Lecture notes: a nanobody on the DUF6471 domain-containing protein

A tryptophan on a helix near the end of the target chain is the most distinctive residue of this site: a broad, flat, greasy surface with nonpolar neighbours on one side and a glutamate-bearing loop on the other. The target is the DUF6471 domain-containing protein from the bacterium Noviherbaspirillum denitrificans, and the binder is a nanobody. Structures and outcomes alike are computed; no experiment stands behind them.

Target sequence: MDWGGEARRILKTEMQALSWGYRDLSEHLGILGVEMDPPAINRRINRGNFSAAFLLMCLKAMRLRIDVVPEGSAPKRRAEREKPIDALESVIEIWGTKAR

Starting nanobody sequence: QVQLVETGGGLVQPGGSLRLSCAASGFTFKSGAFGWARQVPGKGLEWVSYILYNGNTGYQDSVKGRFTISRDNAKSTVYLQMNSLKPEDTAVYYCATNFYNEETEELEQSWGQGTQVTVSS

In silico complex, binder last:
Amino acid sequence: MDWGGEARRILKTEMQALSWGYRDLSEHLGILGVEMDPPAINRRINRGNFSAAFLLMCLKAMRLRIDVVPEGSAPKRRAEREKPIDALESVIEIWGTKAR
Amino acid sequence: QVQLVETGGGLVQPGGSLRLSCAASGFTFKSGAFGWARQVPGKGLEWVSYILYNGNTGYQDSVKGRFTISRDNAKSTVYLQMNSLKPEDTAVYYCATNFYNEETEELEQSWGQGTQVTVSS
């Protein structure tokens, strides 16, 4: 099993569902305070040996989380996203409701 | 420990200008995303503007063309230049940052204590 390839496939599948390129992921990581330009993201993803922390940050930038379920659980169809996320919407959701 | 300190608030007449400063310390400034939010008495916090590590910016529609956010990485300072001020811009303005803390490997957010801006005759 190519586990690095599987991790890469997860990120690319979710990016494709949003119609995101590496520039979009870079911008949304930047909104979270993560400095990574599109070429660096491209290299990191395509090597497939990136950290679990990197995977989770990218999913958070795409407003996703991981739920862990037992093996053999009934498969669930994933709902498609109804609309793409843009940078302004992400800023509003992350910044505009934070309590002190 | 992260600190954000806003300065530059005050009383100004409609049509006037102010420049807010946000001095940051306790983290790697150049990597952070910064923003300004404001709170009008009796209302919730309202997003105003943001600037990313690469200089990309965004603005709330009501301030586009009047406000400009900028950053000076050498001085670890973010600015909000506010021109053509209106009475409805009266609020407490807060600086905030999102950053990745490499020691804890966590995304973190921090807020300043705010500076009052009053636009009135």

Residues are numbered sequentially along each chain. The tryptophan is the target's Trp95. In the starting model, the nanobody's Trp47, Ala96 and Asn98 lie against it. Nearby, the nanobody's Tyr50 rests on the target's Val91, and Leu52 sits on Glu27 and Ile31. At the loop, the nanobody's Ser31 hydrogen-bonds to the target's Glu35, and Tyr53 reaches Ser26, Gly30, Glu35 and Met36. Each step below is compared with the best design so far, which at first is the starting nanobody.

1. The first mutation is Y100G, in CDR3, and it is predicted to impair binding. Tyr100 packs against the target's Met57 and shares a backbone-to-backbone hydrogen bond with Gly33. Gly100 keeps that bond but loses the Met57 contact, while the nanobody's Glu105 gains one with the target's Ala53. Glycine has no side chain to cover Met57, which probably accounts for the loss. Tyr100 stays.

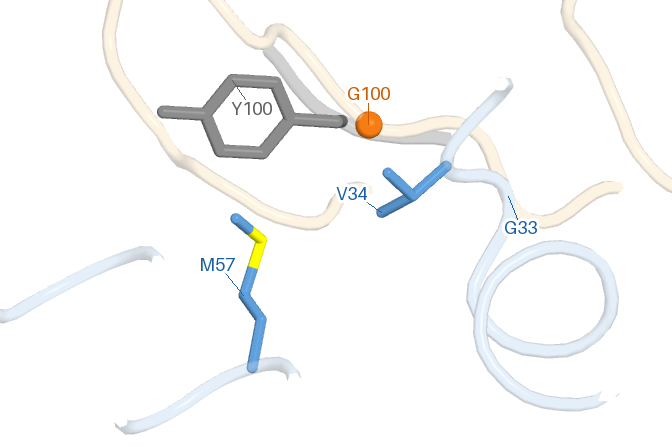
Close-up of Y100G with the target's Gly33, Val34 and Met57; the old side chain is gray, the new one orange and the target's residues blue. Only one of the repeated predictions is pictured each time, with dashes for its possible hydrogen bonds; the text goes by what most predictions agree on, which may be fewer bonds.

2. Next comes Y50N, in CDR2, which is predicted to leave binding about the same. Both Tyr50 and Asn50 pack on the target's Val91. Elsewhere the nanobody's Trp111 gains contact with Trp95, while its Tyr53 loses a hydrogen bond to the backbone of Met36. This gain and loss may roughly offset each other. The mutation is not carried forward.

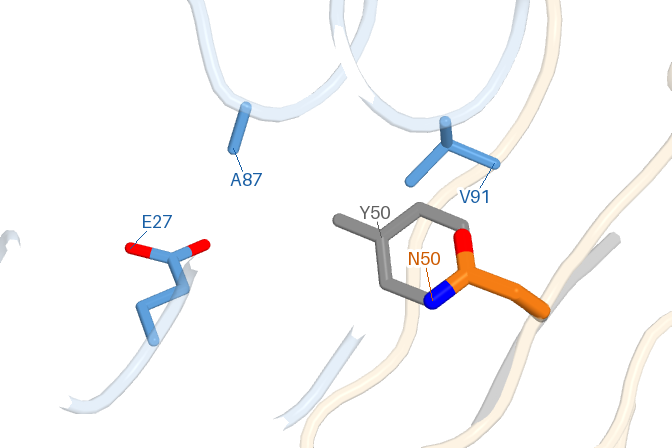
Close-up of Y50N with the target's Glu27, Ala87 and Val91.

3. The mutation L52K, also in CDR2, is predicted to diminish binding greatly. Leu52 lies on the target's Glu27 and Ile31; the model cannot place Lys52 reliably. Lysine's charge could in principle suit Glu27, but it is a poor match for nonpolar Ile31, and that mismatch may dominate. Leu52 is retained.

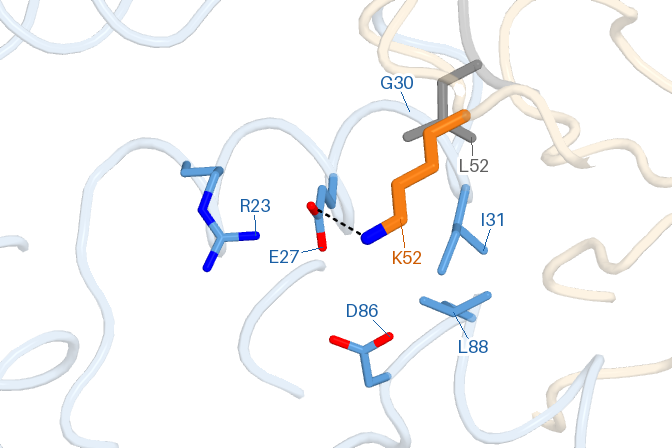
Close-up of L52K with the target's Arg23, Glu27, Gly30, Ile31, Asp86 and Leu88.

4. Two CDR1 mutations arrive together, S31G and F34L, and the pair is predicted to make little difference to binding. Ser31 gives up its hydrogen bond to the target's Glu35, and Gly31 only grazes Glu35 and Gly33. At position 34, phenylalanine and leucine alike make slight contact with Trp95. The nanobody's Leu45 gains a contact with Thr97, which may help compensate. Neither mutation is kept.

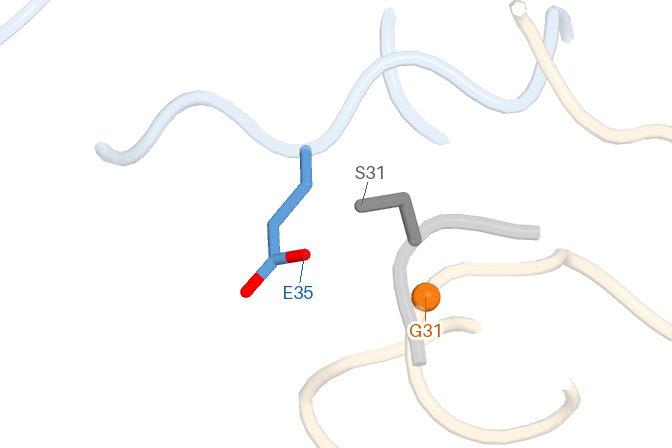
Close-up of S31G with the target's Glu35.

5. Y50P and L107I, in CDR2 and CDR3, are together predicted to impair binding. Tyr50 had covered the target's Val91, and Leu107 had covered Leu32, Met57 and Lys60; neither replacement settles into a dependable position. Proline is rigid, unlike the asparagine that was tolerated at position 50, and this may contribute, but the pair does not show which mutation matters more. The best design so far is unchanged.

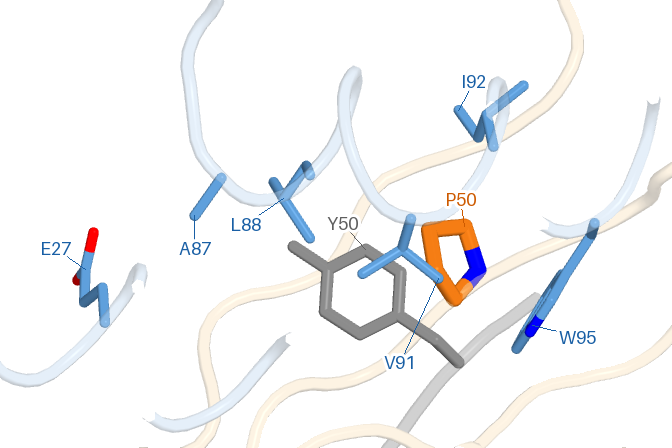
Close-up of Y50P with the target's Glu27, Ala87, Leu88, Val91, Ile92 and Trp95.

6. With Y53W in CDR2 and Y100L in CDR3, the design is predicted to improve binding. Tyr53 had hydrogen bonds to Ser26 and to the backbone of Met36, plus contacts with Gly30 and Glu35. Trp53 gives up both bonds and instead lies against the target's Glu35 and Asp37. Leu100 keeps the backbone bond to Gly33 but not the Met57 contact. Tryptophan's larger aromatic surface may outweigh the lost bonds, though the two mutations are not separated. Trp53 and Leu100 are both carried forward.

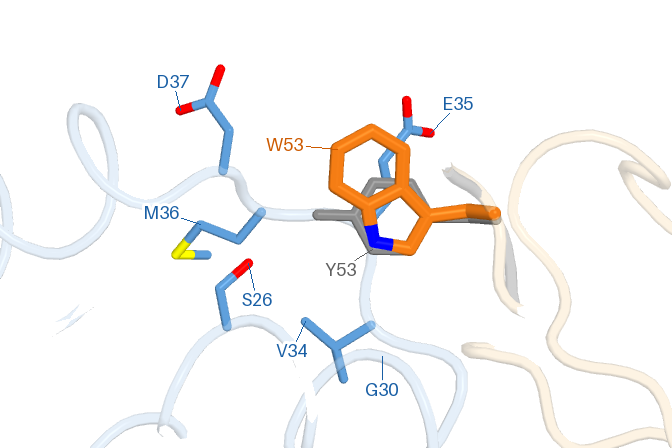
Close-up of Y53W with the target's Ser26, Gly30, Val34, Glu35, Met36 and Asp37.

7. F34M is now joined by W53Y, which restores the original residue at position 53, and the pair is predicted to diminish binding. Tyr53 still packs on the target's Glu35 and regains a hydrogen bond to the backbone of Met36, but it loses Asp37. Met34, like Phe34, touches Trp95 only lightly. The smaller aromatic surface at position 53 is a plausible cause, though the pairing leaves doubt. Phe34 and Trp53 remain.

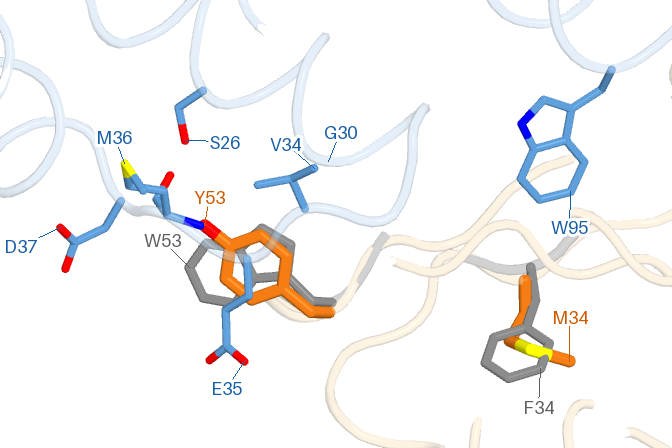
Close-up of W53Y and F34M with the target's Ser26, Gly30, Val34, Glu35, Met36, Asp37 and Trp95.

8. L52F is predicted to impair binding severely. Leu52 rests on the target's Glu27 and Ile31, whereas Phe52 has no reliable placement. Phenylalanine is nonpolar too, so greasiness alone is not enough; its bulk may be too much for this spot. Leu52 stays again.

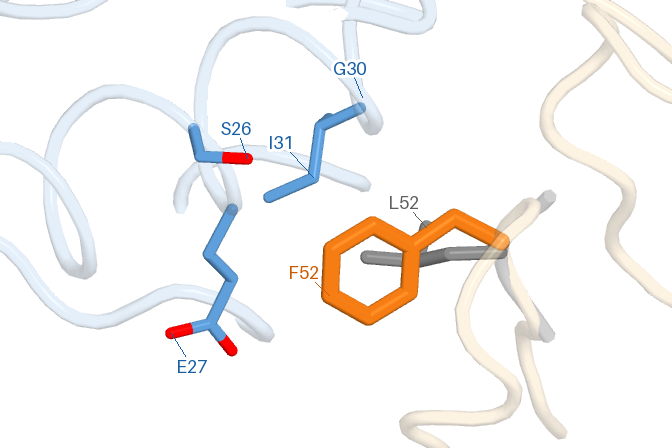
Close-up of L52F with the target's Ser26, Glu27, Gly30 and Ile31.

9. F34M returns, this time alongside Y59W in CDR2, and together they are predicted to boost binding. The direct contacts hardly change: position 34 still brushes the target's Trp95, and position 59 still brushes Leu88. The nanobody's Leu52 does gain a contact with Gly30. These small differences do not really explain the result, nor do they say which mutation is responsible. Met34 and Trp59 join the best design so far.

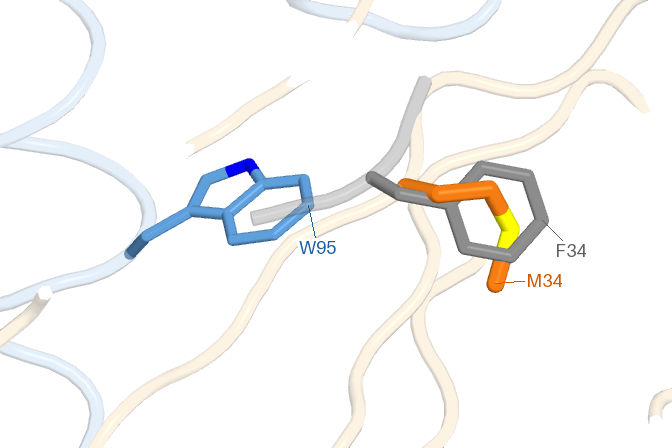
Close-up of F34M with the target's Trp95.

10. Q109W, in CDR3, is predicted to diminish binding by a wide margin. Gln109 lightly meets the target's Ile94 and Trp95, while Trp109 packs on Lys98. Other contacts disappear: the nanobody's Ser31 with Glu35, Ala33 with Ile31, and Leu107 with Lys60. A side chain this much larger may disturb the fit around it. Gln109 is kept.

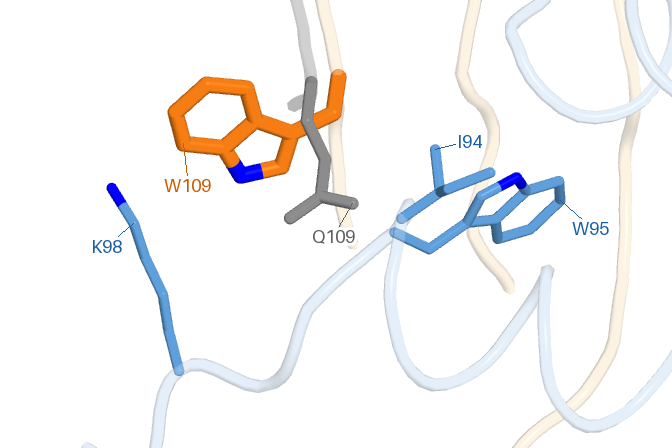
Close-up of Q109W with the target's Ile94, Trp95 and Lys98.

11. W53R in CDR2 and F99M in CDR3 are jointly predicted to impair binding strongly. Trp53 had covered the target's Glu35, Met36 and Asp37. Arg53 forms a salt bridge with Glu35, but the nanobody's Lys30 loses its own salt bridge with that residue, and Ser31 loses its hydrogen bond there. One favorable charge pair seems merely to replace another while aromatic surface is lost. Met99 touches Leu32 and Gly33 as lightly as Phe99 did, and its share of the result is unknown. Neither mutation is adopted.

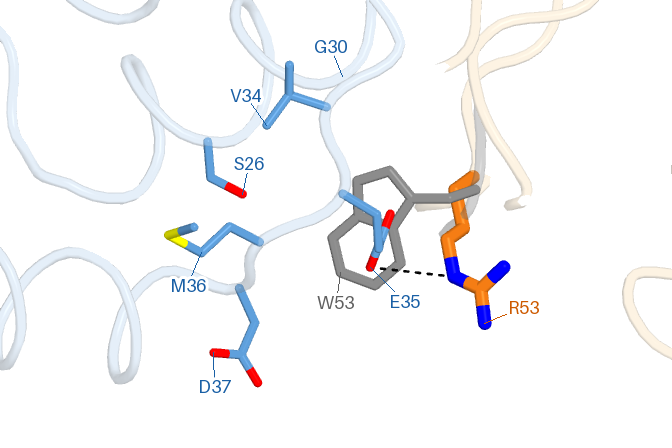
Close-up of W53R with the target's Ser26, Gly30, Val34, Glu35, Met36 and Asp37.

12. The pair W53K and N98D, in CDR2 and CDR3, is predicted to be much worse for binding. Trp53's contacts with the target's Glu35, Met36 and Asp37 go, as do Asn98's contacts with Leu32 and Trp95 and its hydrogen bond to the backbone of Ile31. Neither new side chain can be placed with confidence. Lysine's charge might suit the acidic loop, but it lacks tryptophan's aromatic surface. The individual effects cannot be told apart, and both original residues stay.

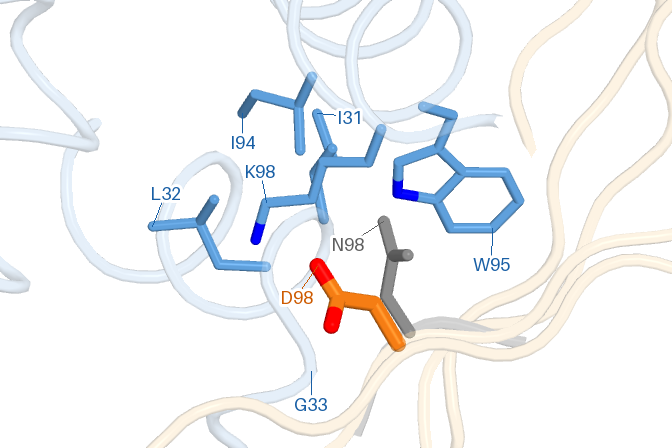
Close-up of N98D with the target's Ile31, Leu32, Gly33, Ile94, Trp95 and Lys98.

13. F99Y, in CDR3, is predicted to have almost no effect on binding. Phe99 and Tyr99 both touch the target's Leu32 and Gly33 only slightly, with no other change of contact. The two residues share an aromatic ring, which may be why the swap is tolerated. Phe99 remains in the best design so far.

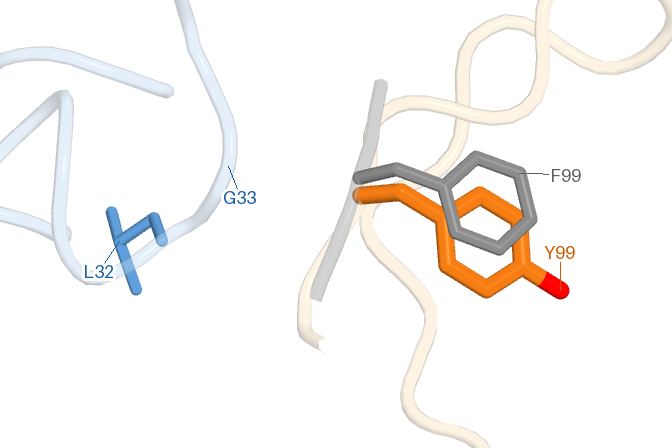
Close-up of F99Y with the target's Leu32 and Gly33.

14. K30D in CDR1 and L100M in CDR3 are together predicted to impair binding. Lys30 had a salt bridge with the target's Glu35; Asp30 has no steady contact. Met100 gains Val34 and Met57 but loses the backbone bond to Gly33, and the nanobody's Leu107 loses Lys60. Placing a negative charge near Glu35 is likely unfavorable, although L100M may also contribute. Lys30 and Leu100 stay.

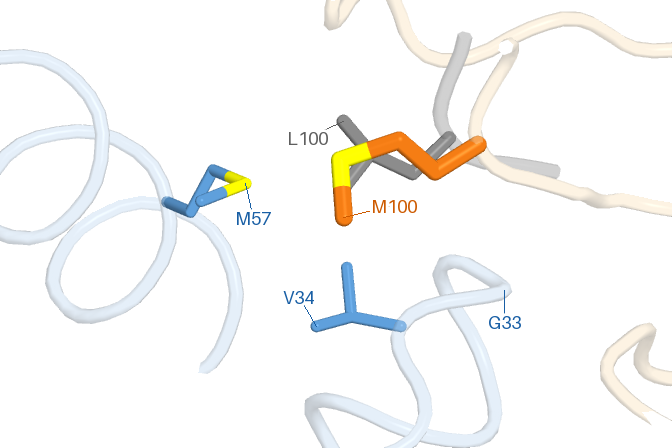
Close-up of L100M with the target's Gly33, Val34 and Met57.

15. F99N is predicted to diminish binding drastically. The light contact with the target's Leu32 and Gly33 persists, and the nanobody's Tyr50 gains a hydrogen bond to Glu27. Against that, Lys30 loses its salt bridge with Glu35, and Leu107 loses Lys60. Asparagine is polar and has no aromatic ring, unlike the tolerated tyrosine, which may be the key difference. Phe99 is retained.

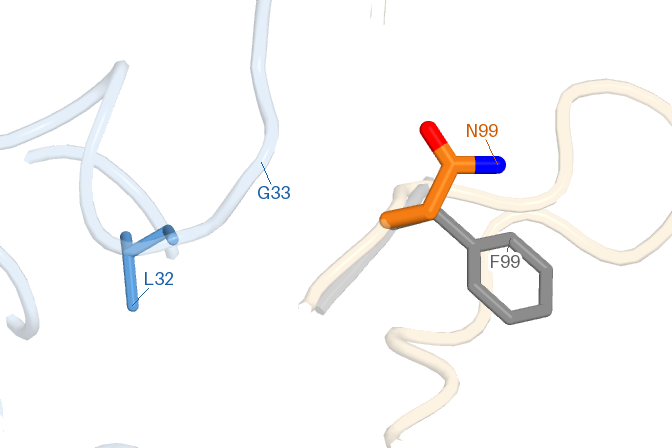
Close-up of F99N with the target's Leu32 and Gly33.

16. A33P in CDR1 and Y50Q in CDR2 are, as a pair, predicted to impair binding heavily. Ala33 had rested on the target's Ile31, and Tyr50 on Val91; neither replacement is positioned dependably. Proline's rigidity may be disruptive at position 33, but the pair cannot separate that from the loss of Tyr50. Both original residues are kept.

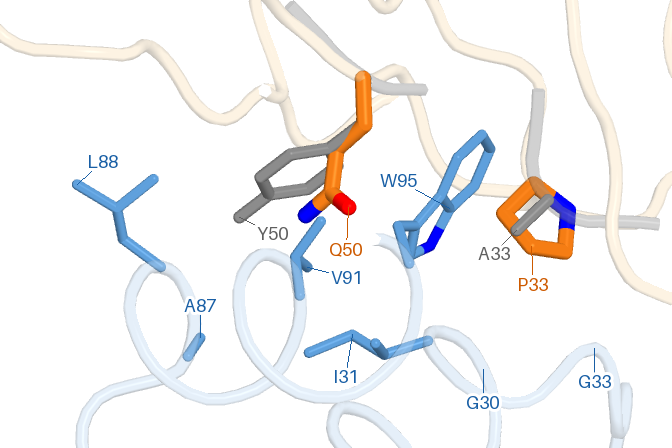
Close-up of A33P and Y50Q with the target's Gly30, Ile31, Gly33, Ala87, Leu88, Val91 and Trp95.

17. Neighbours in CDR1 change together in K30P and S31N, and the result is predicted to be far poorer binding. The salt bridge from Lys30 and the hydrogen bond from Ser31, both to the target's Glu35, vanish; Asn31 merely grazes that residue. The nanobody's Tyr50 gains a hydrogen bond to Glu27, but Ala33 loses Ile31, Asn98 loses Leu32 and Leu107 loses Met57. Proline cannot supply lysine's positive charge, a likely part of the cause. Lys30 and Ser31 remain.

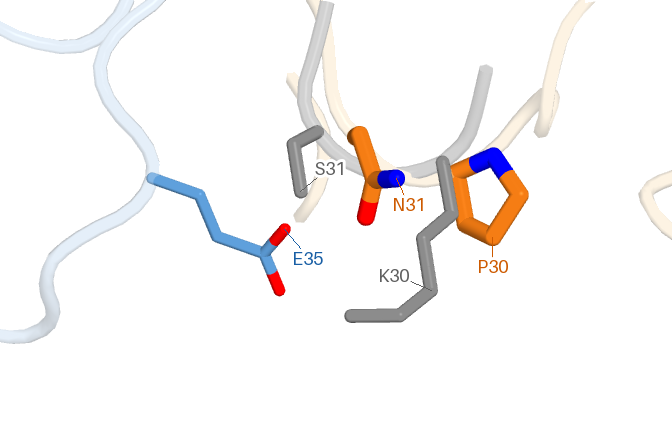
Close-up of S31N and K30P with the target's Glu35.

18. W59Q in CDR2 and F99L in CDR3 are together predicted to diminish binding sharply. Their own contacts, slight ones with the target's Leu88 and with Leu32 and Gly33, look unchanged. The nanobody's Leu100 gains Val34 and Met57, yet Lys30 and Ser31 lose their bonds to Glu35, and Leu107 loses Lys60. Both mutations remove an aromatic ring, which may matter, but their effects are not separated. Trp59 and Phe99 stay.

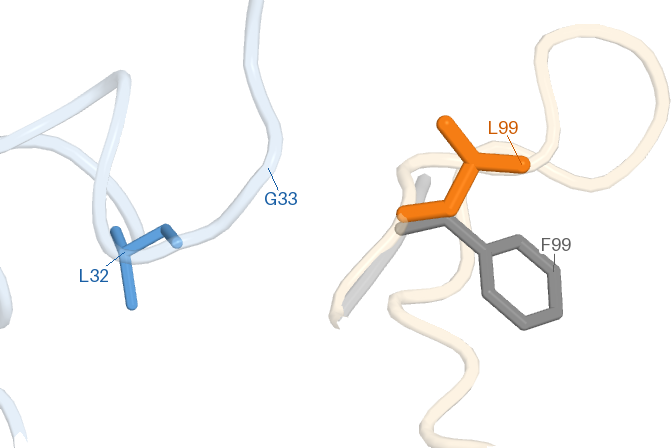
Close-up of F99L with the target's Leu32 and Gly33.

19. N98R, in CDR3, is predicted to improve binding. Asn98 packs on the target's Leu32 and Trp95 and hydrogen-bonds to the backbone of Ile31. Arg98 keeps both packing contacts, adds Ile94, and bonds to the backbone of Leu32 instead. The nanobody's Trp47 gains a hydrogen bond to the backbone of Gly96, and Trp111 gains Thr97, while Ala33 loses Ile31 and Leu107 loses Lys60. Arginine's greater length probably allows the wider reach. Arg98 is carried forward.

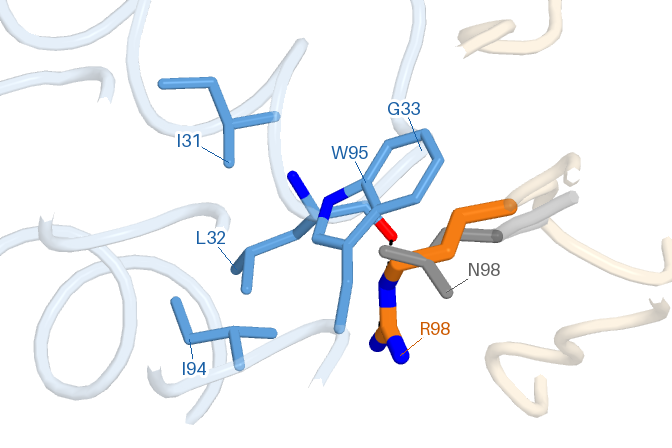
Close-up of N98R with the target's Ile31, Leu32, Gly33, Ile94 and Trp95.

The overall best is therefore the design from step 19, which carries F34M, Y53W, Y59W, N98R and Y100L. It is predicted to bind far better than the starting nanobody.

Final nanobody sequence: QVQLVETGGGLVQPGGSLRLSCAASGFTFKSGAMGWARQVPGKGLEWVSYILWNGNTGWQDSVKGRFTISRDNAKSTVYLQMNSLKPEDTAVYYCATRFLNEETEELEQSWGQGTQVTVSS

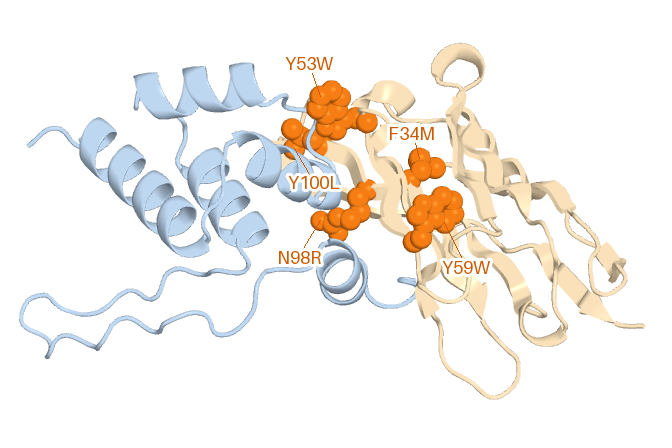
The whole final complex, with the target pale blue, the binder pale orange, and the side chains that differ from the start shown as orange spheres.

What does this target want from a binder? Around Trp95 and Val91, the predictions favor nonpolar and aromatic cover, supplied in the final model by the nanobody's Trp47, Tyr50 and Ala96. Arg98 adds a long side chain that packs on Trp95 and also bonds to the backbone of Leu32. Position 50 tolerates asparagine in the starting design, while proline and glutamine appear only in pairs that fare worse.

Position 52 gives the clearest lesson, because each mutation there was tried alone: leucine is favored over both charged lysine and bulkier phenylalanine. Position 99 favors an aromatic ring. Tyrosine matches phenylalanine, asparagine alone is far worse, and methionine and leucine appear only in poor pairs.

Facing the loop of Glu35, Met36 and Asp37, the predictions favor a broad tryptophan at position 53, with Lys30 and Ser31 bonding to Glu35. Support for these three is less direct, since every mutation there came with a partner, and S31G with F34L cost little in the starting design. The evidence for Met34, Trp59 and Leu100 is likewise tied to pairs, although glycine alone at position 100 was worse than the original tyrosine.

The predictions advise against a negative charge near Glu35, a bulky tryptophan at position 109, and trading the aromatic surface at position 53 for positive charge alone.